# Mutating a minibinder against UPF0260 protein OG2516_17096

The target was the UPF0260 protein OG2516_17096 from Pseudomonadota, or possibly one domain of it. Its binding site was strongly acidic, combining a strand, nearby loops and a helical patch.

Target sequence: MPTAPAPARCSPMSDADDDPIPRDGLREGYWRDTPLTRMSAREWEALCDGCGKCCLNKLEDEESGEVALTRVACRLLDDASCRCAQYEIRHHFVPDCIRLTPATIPEHLYWLPQTCAYRLVHEGRDLFHWHPLISGTPETVHAAGVSVRGLTVPEFEVAEDEWEDHIIEEP

Starting minibinder, 67 residues: RYRIFFRVNEILQPIPDGYYRVTGRALVRGDDGSRYALAVTFEVARDATPRQIRRAARRAVRRALRQ

The predicted pose of the binder on its target:
């Protein structure tokens, strides 16, 4: 039997009338003091800053081992919101979509974006000021120039053998 | 000579005896300007590290290119 989480909006003083980010089920400041493996599913998912970088196709140079980001985006990425359009069932459409879990984060550090909250927390670092959990709005990641909003080309528009021509600097 | 990129995302399918069958993609550019996108399929132990997986992928691509 699933246990319903205590809604954060039950408290009038914590209803966050100045903070539009939903905080139901999130411990205050949890990213600073809670290991990734001890976060709730809700806390884990709320760490994503919405930058959209993990949904861009990436190329590892065989000789150097360096990972380059391309502007060629997963077909499920909504470029305006920088969120996956079919997140809950994404593996039905994109079987090779990477599953990030607290246990597997070390295996993905070689390609994770430099600003990714999962990397920052794994490394014991605080979130940046533009992160929605800090700023109170989902728009600050875009205003800071960190997201992929408006920078992408859908993968069905670019032949795979041309993706090298679409390598970009991480925004 | 070839310039080779691996796409980061792979599919790992469990197979018997504690192995995964790994399916990934490589992009290859030859000195003559030719370009290819190749499927790369190989097997690794289930406890293989990302580095070990990449090394196996590298061998598989280079083996295919010698044909």
């Amino acid at each position: 039997m699933p246990t319903a989480p205590a809604p954060a909006r039950c408290s009038p003083m914590s209803d966050a009338d100045d903070d539009p980010i939903p905080r139901d089920g999130l411990r205050e400041g949890y990213w600073r003091d809670t290991p990734l493996t001890r976060m709730s599913a809700r806390e884990w998912e709320a760490l994503c800053d919405g930058c959209g970088k993990c949904c861009l196709n990436k190329l590892e140079d065989e000789e150097s081992g360096e990972v380059a980001l391309t502007r060629v985006a997963c077909r499920l990425l909504d470029d305006a919101s920088c969120r996956c359009a079919q997140y809950e069932i994404r593996h039905h459409f994109v079987p090779d979509c990477i599953r990030l879990t607290p246990a597997t984060i070390p295996e993905h550090l070689y390609w994770l974006p430099q600003t990714c909250a999962y990397r920052l927390v794994h490394e014991g670092r605080d979130l940046f000021h533009w992160h929605p959990l800090i700023s109170g709005t989902p728009e600050t990641v875009h205003a800071a120039g960190v997201s992929v909003r408006g920078l992408t080309v859908p993968e069905f528009e670019v032949a795979e053998d041309e993706w090298e021509d679409h390598i970009i600097e991480e925004p | 000579r070839y310039r080779i990129f691996f796409r980061v995302n792979e599919i790992l399918q469990p197979i018997p005896d504690g192995y995964y069958r790994v399916t990934g993609r490589a992009l290859v550019r030859g000195d003559d300007g030719s370009r290819y996108a190749l499927a790369v399929t190989f097997e690794v132990a289930r406890d293989a590290t990302p580095r070990q997986i990449r090394r196996a992928a590298r061998r598989a691509v280079r083996r295919a290119l010698r044909q």

The binder's first strand and the following loop paired with the target backbone at K58, E60 and E62. Its third and fourth strands faced target E160, D161, E164 and D165, while arginines on its helix reached target E60 and E62.

All structures and outcomes here came from computational prediction, and none was confirmed by experiment. Each step made one mutation in the parent, the best design up to that point.

## 1. F6->H

Predicted affinity decreased sharply with F6->H, in the binder's first strand. The phenylalanine had rested against target E62 while its backbone hydrogen-bonded to that of target E60. The variant could not be placed with confidence, so a smaller, more polar ring may have suited this position poorly.

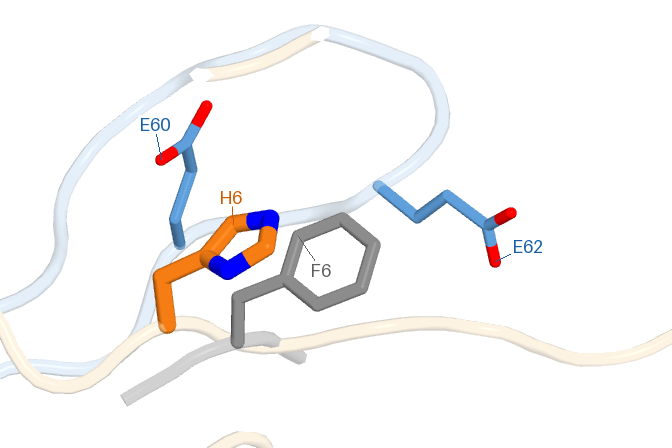
F6->H beside target E60 and E62, with the old side chain in gray, the new one in orange and target residues in blue. Each close-up shows one of several predicted models, with close polar atoms joined by dashes; a bond that most other predictions lack is treated as absent in the text.

## 2. R7->P

With R7->P, one position along, the binder was predicted to bind far worse. R7 had formed salt bridges with target D96 and E160, hydrogen-bonded to N57 and lain against W163. No reliable complex emerged. Proline removes the charge and tends to disrupt strands, and either effect could have been responsible.

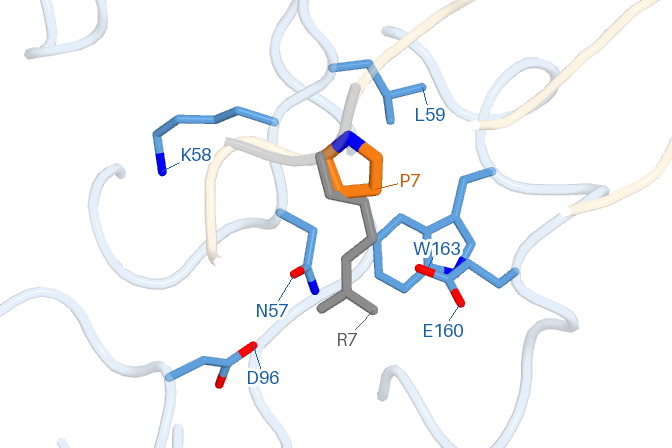
R7->P among target N57, K58, L59, D96, E160 and W163.

## 3. R35->K

R35->K, in the fourth strand, caused a large decrease in predicted affinity. The arginine had paired with target D165, touched D161 and hydrogen-bonded to its backbone. Lysine kept the charge but gave no dependable binding arrangement, suggesting a need for arginine's longer reach or its several hydrogen-bond donors.

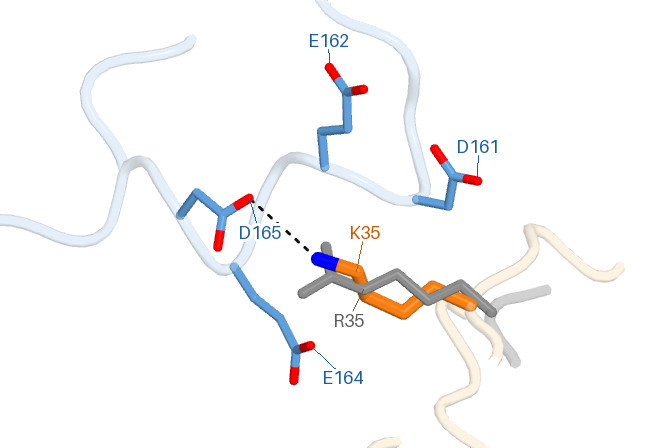
R35->K near target D161, E162, E164 and D165.

## 4. I4->H

The first-strand mutation I4->H left the design predicted to bind much worse. I4 had met target E62 through both a backbone hydrogen bond and close packing. The variant's placement was uncertain. Branched isoleucine favors an extended backbone, and histidine may have supported the strand pairing less well.

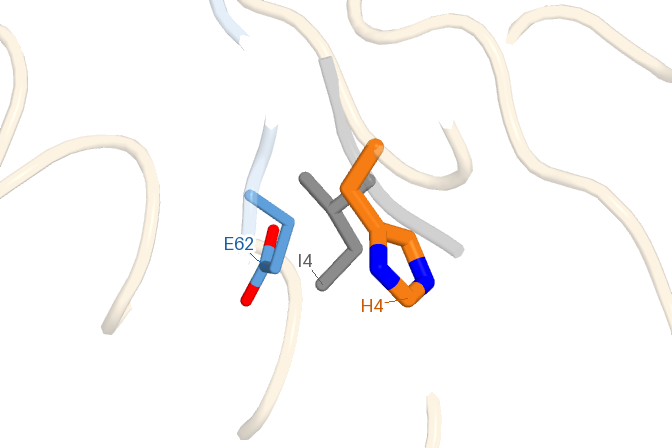
I4->H next to target E62.

## 5. F6->L

Predicted affinity increased with F6->L, and this variant became the parent. Leucine kept the backbone hydrogen bond to target E60, though in this model it lacked the ring's contact with E62. Elsewhere, binder R54 gained contact with target Y110, binder R3 lost its salt bridge to target E164, and binder F5 no longer touched target I167. These shifts did not clearly explain the gain.

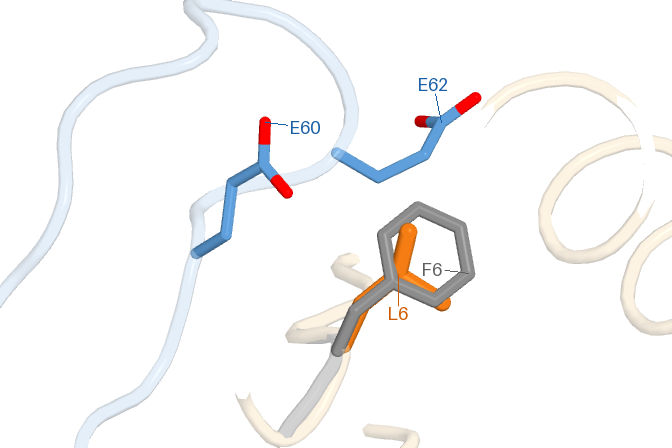
F6->L with target E60 and E62.

## 6. A39->R

Adding A39->R in the fourth strand gave a design predicted to bind better, and it was carried forward with L6. Alanine had made no consistent target contact, whereas arginine reached target E160 to form a salt bridge. Binder R25 meanwhile left E160 and paired with target D96. The added charge plausibly helped the sheet cover more of the acidic surface.

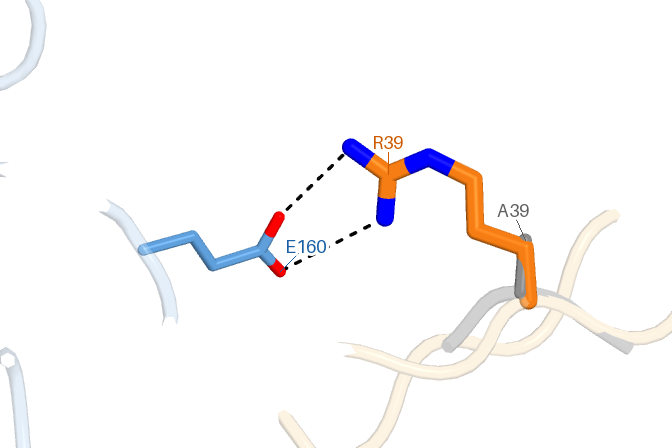
A39->R and target E160.

## 7. F5->L

F5->L, in the first strand, decreased predicted affinity steeply. The phenylalanine had lain against target L59, D61 and E164, and leucine retained only L59. Binder R3 and R7 gained salt bridges to target E164 and E155, respectively, although R7 lost its packing against E160. The new charge pairs apparently could not replace the broad aromatic surface.

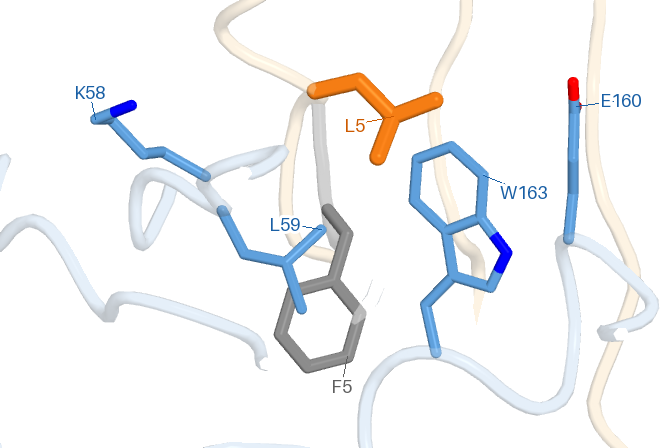
F5->L with target K58, L59, E160 and W163, the old binder superimposed on the new pose.

## 8. R35->Y

The R35->Y variant was predicted to bind far worse than the parent. There, R35 formed a salt bridge with target D165, which a neutral aromatic side chain cannot reproduce. With no trustworthy complex to inspect, the lost charge and the ring's bulk both remained possible causes.

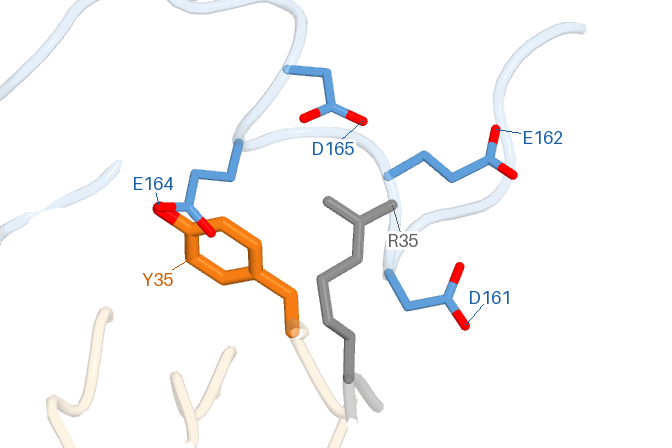
R35->Y near target D161, E162, E164 and D165, the variant superimposed on the parent's pose.

## 9. R54->L

On the binder's helix, R54->L brought a large decrease in predicted affinity. Leucine still touched target E60 and Y110 but could not keep the salt bridge to E60. Binder R58 also switched from target E60 to E62, binder R39 lost its bridge to target E160, and binder N9 lost its hydrogen bond to the target D96 backbone. Nonpolar contact seemed a poor substitute for charge beside E60.

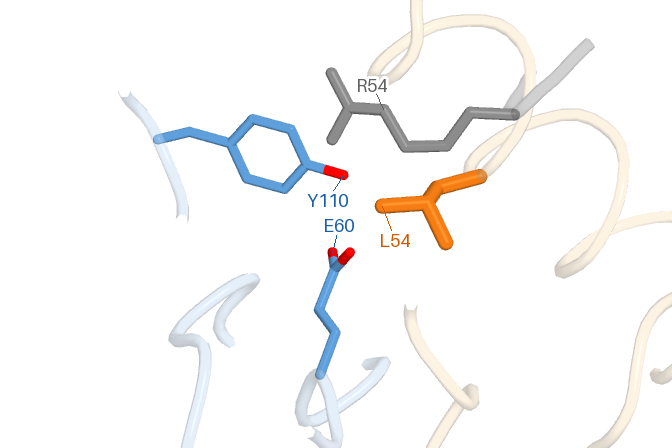
R54->L beside target E60 and Y110.

## 10. R35->Q

Predicted affinity decreased greatly with R35->Q, and the binder's position on the target became uncertain. Glutamine can donate hydrogen bonds, but it is shorter than arginine and uncharged. Polarity alone apparently could not stand in for the salt bridge to target D165.

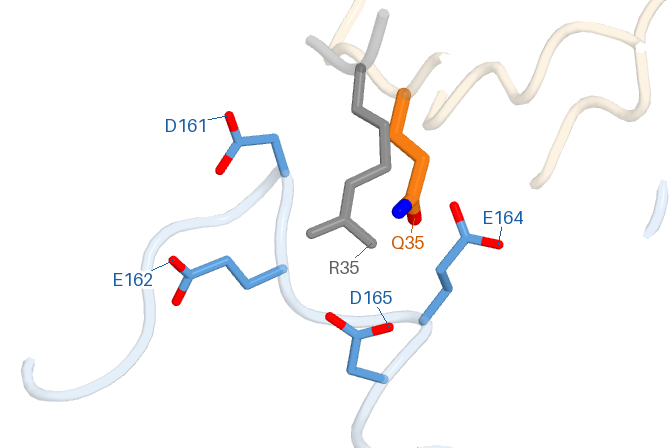
R35->Q with target D161, E162, E164 and D165.

## 11. R35->L

R35->L was also predicted to bind much worse, and no convincing complex was found. Leucine offered nothing to the carboxylate of target D165. Since lysine, tyrosine and glutamine had fared similarly, the likeliest requirement was arginine's particular combination of charge, length and hydrogen-bond geometry.

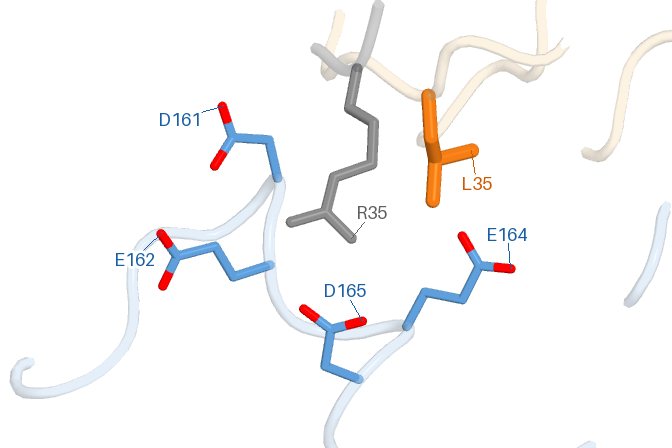
R35->L by target D161, E162, E164 and D165, the variant overlaid on the parent's pose.

## 12. R29->D

Reversing a third-strand charge with R29->D sharply decreased predicted affinity. R29 had formed a salt bridge with target E164. Aspartate would probably be repelled by that glutamate and its acidic neighbors, although the modelled complex was too uncertain to show this.

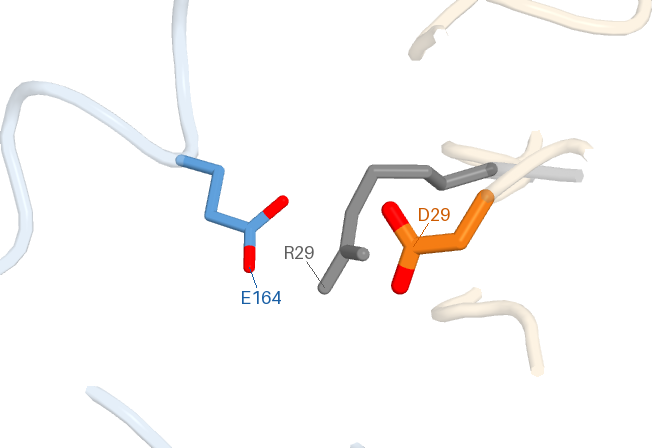
R29->D and target E164.

## 13. L6->V

With L6->V, the design was predicted to bind far worse. In the current parent, L6 paired with the backbone of target E60 and also touched E62. The valine variant had no reliable placement. Valine generally suits strands, so its shorter reach or its branching near the backbone may have been the problem.

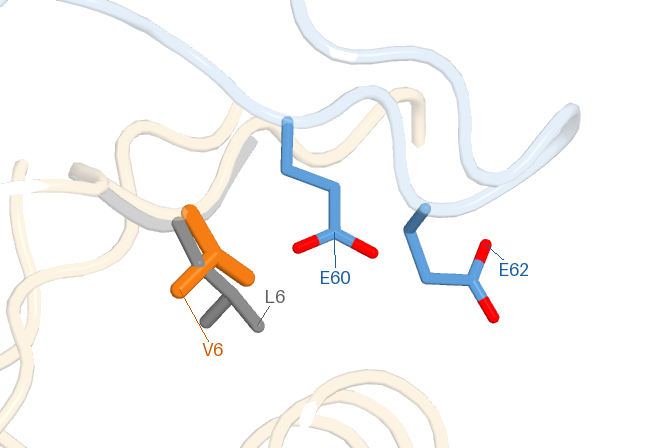
L6->V next to target E60 and E62.

## 14. L6->Y

A large decrease in predicted affinity followed L6->Y. Tyrosine kept the backbone bond to target E60 and the packing against E62, and even added a hydrogen bond to E62. The contacts therefore did not explain the loss. Taken with the histidine result, it hinted that polar rings were unwelcome here.

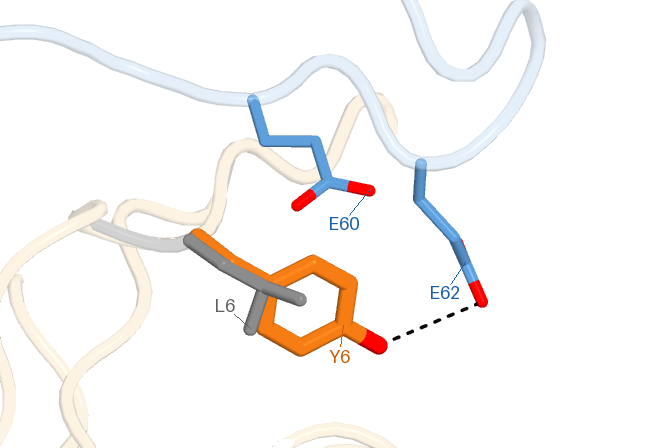
L6->Y alongside target E60 and E62.

## 15. I4->R

I4->R produced a binder predicted to bind much worse. Isoleucine had lain against target E62 and paired with its backbone. Arginine might in principle have bridged to that glutamate, but no well-defined complex appeared. As with histidine, losing a hydrophobic, strand-favoring residue may have unsettled the pairing.

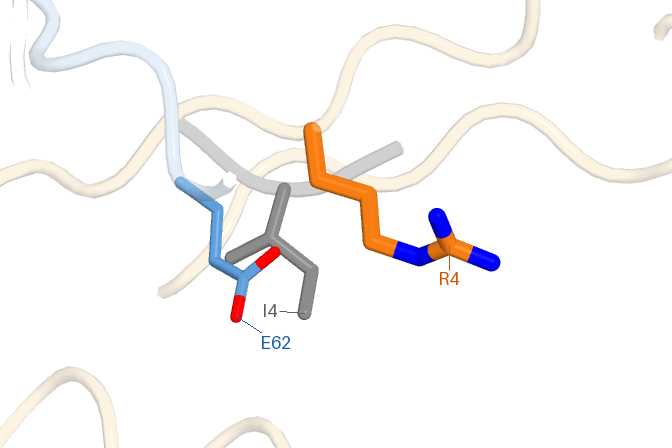
I4->R beside target E62.

## 16. R62->K

Predicted affinity was essentially unchanged by R62->K, on the binder's helix, and the parent was retained. Lysine preserved the salt bridge to target E62 and also rested against it. Unlike at binder position 35, either positive side chain seemed adequate.

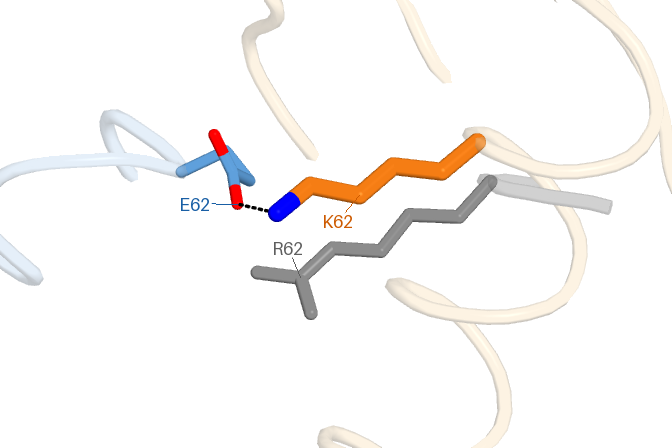
Binder R62->K with target E62.

## 17. E10->R

E10->R, in the loop after the first strand, increased predicted affinity and was kept. The glutamate had only grazed target D96, whereas arginine formed a salt bridge with target E60. Binder R7 moved its salt bridge from target E160 to D96, binder R25 left D96 and settled against E160, and binder N9 gained contact with D96. Exchanging a negative charge for a positive one probably suited the acidic surroundings.

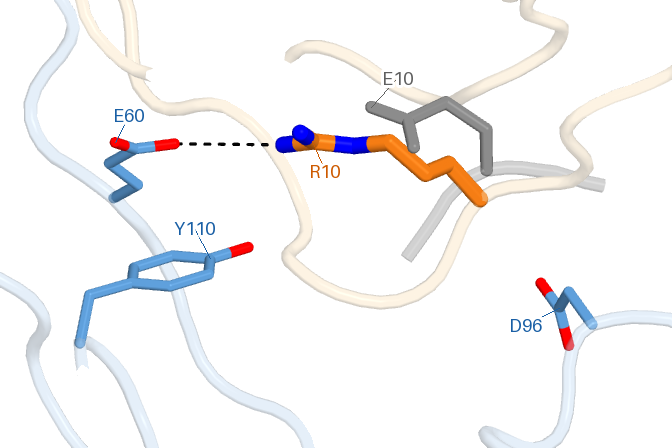
E10->R among target E60, D96 and Y110.

## The final design and what the target wants

The best design combined F6->L, A39->R and E10->R. It was predicted to bind far better than the start, with a confidently modelled interface.

Final sequence: RYRIFLRVNRILQPIPDGYYRVTGRALVRGDDGSRYALRVTFEVARDATPRQIRRAARRAVRRALRQ

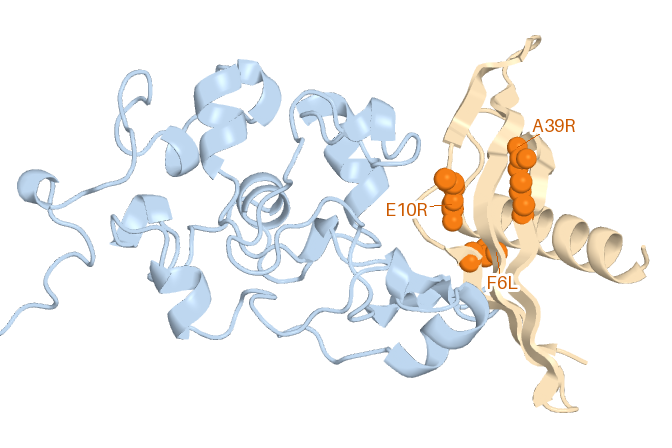
The final complex, with the target in pale blue, the binder in pale orange and the side chains from F6->L, E10->R and A39->R as orange spheres.

The predictions favored backbone pairing of binder I4, L6 and V8 with target E62, E60 and K58, supported by specific hydrophobic side chains. These were isoleucine at position 4, phenylalanine at 5 against target L59, and leucine at 6, which outperformed phenylalanine, histidine, valine and tyrosine. Binder V8, N9, I11, L27 and A37 also contacted the target but were never varied.

Around this strand, the predictions favored arginines facing target acids: R7 with D96, R10 and R54 with E60, R29 with E164, and R35 with D165. Binder position 35 accepted none of the replacements tried, whereas position 62 tolerated lysine. Arginine at 39 helped when introduced, although its bridge to target E160 was absent from the final model.

The changes to avoid, by these predictions, were proline at binder position 7, polar residues at 4 or 6, leucine in place of the ring at 5, and loss of arginine at 29, 35 or 54. Added positive charge was favored at binder positions 10 and 39, which had made little contact, but not at position 4 in the paired strand.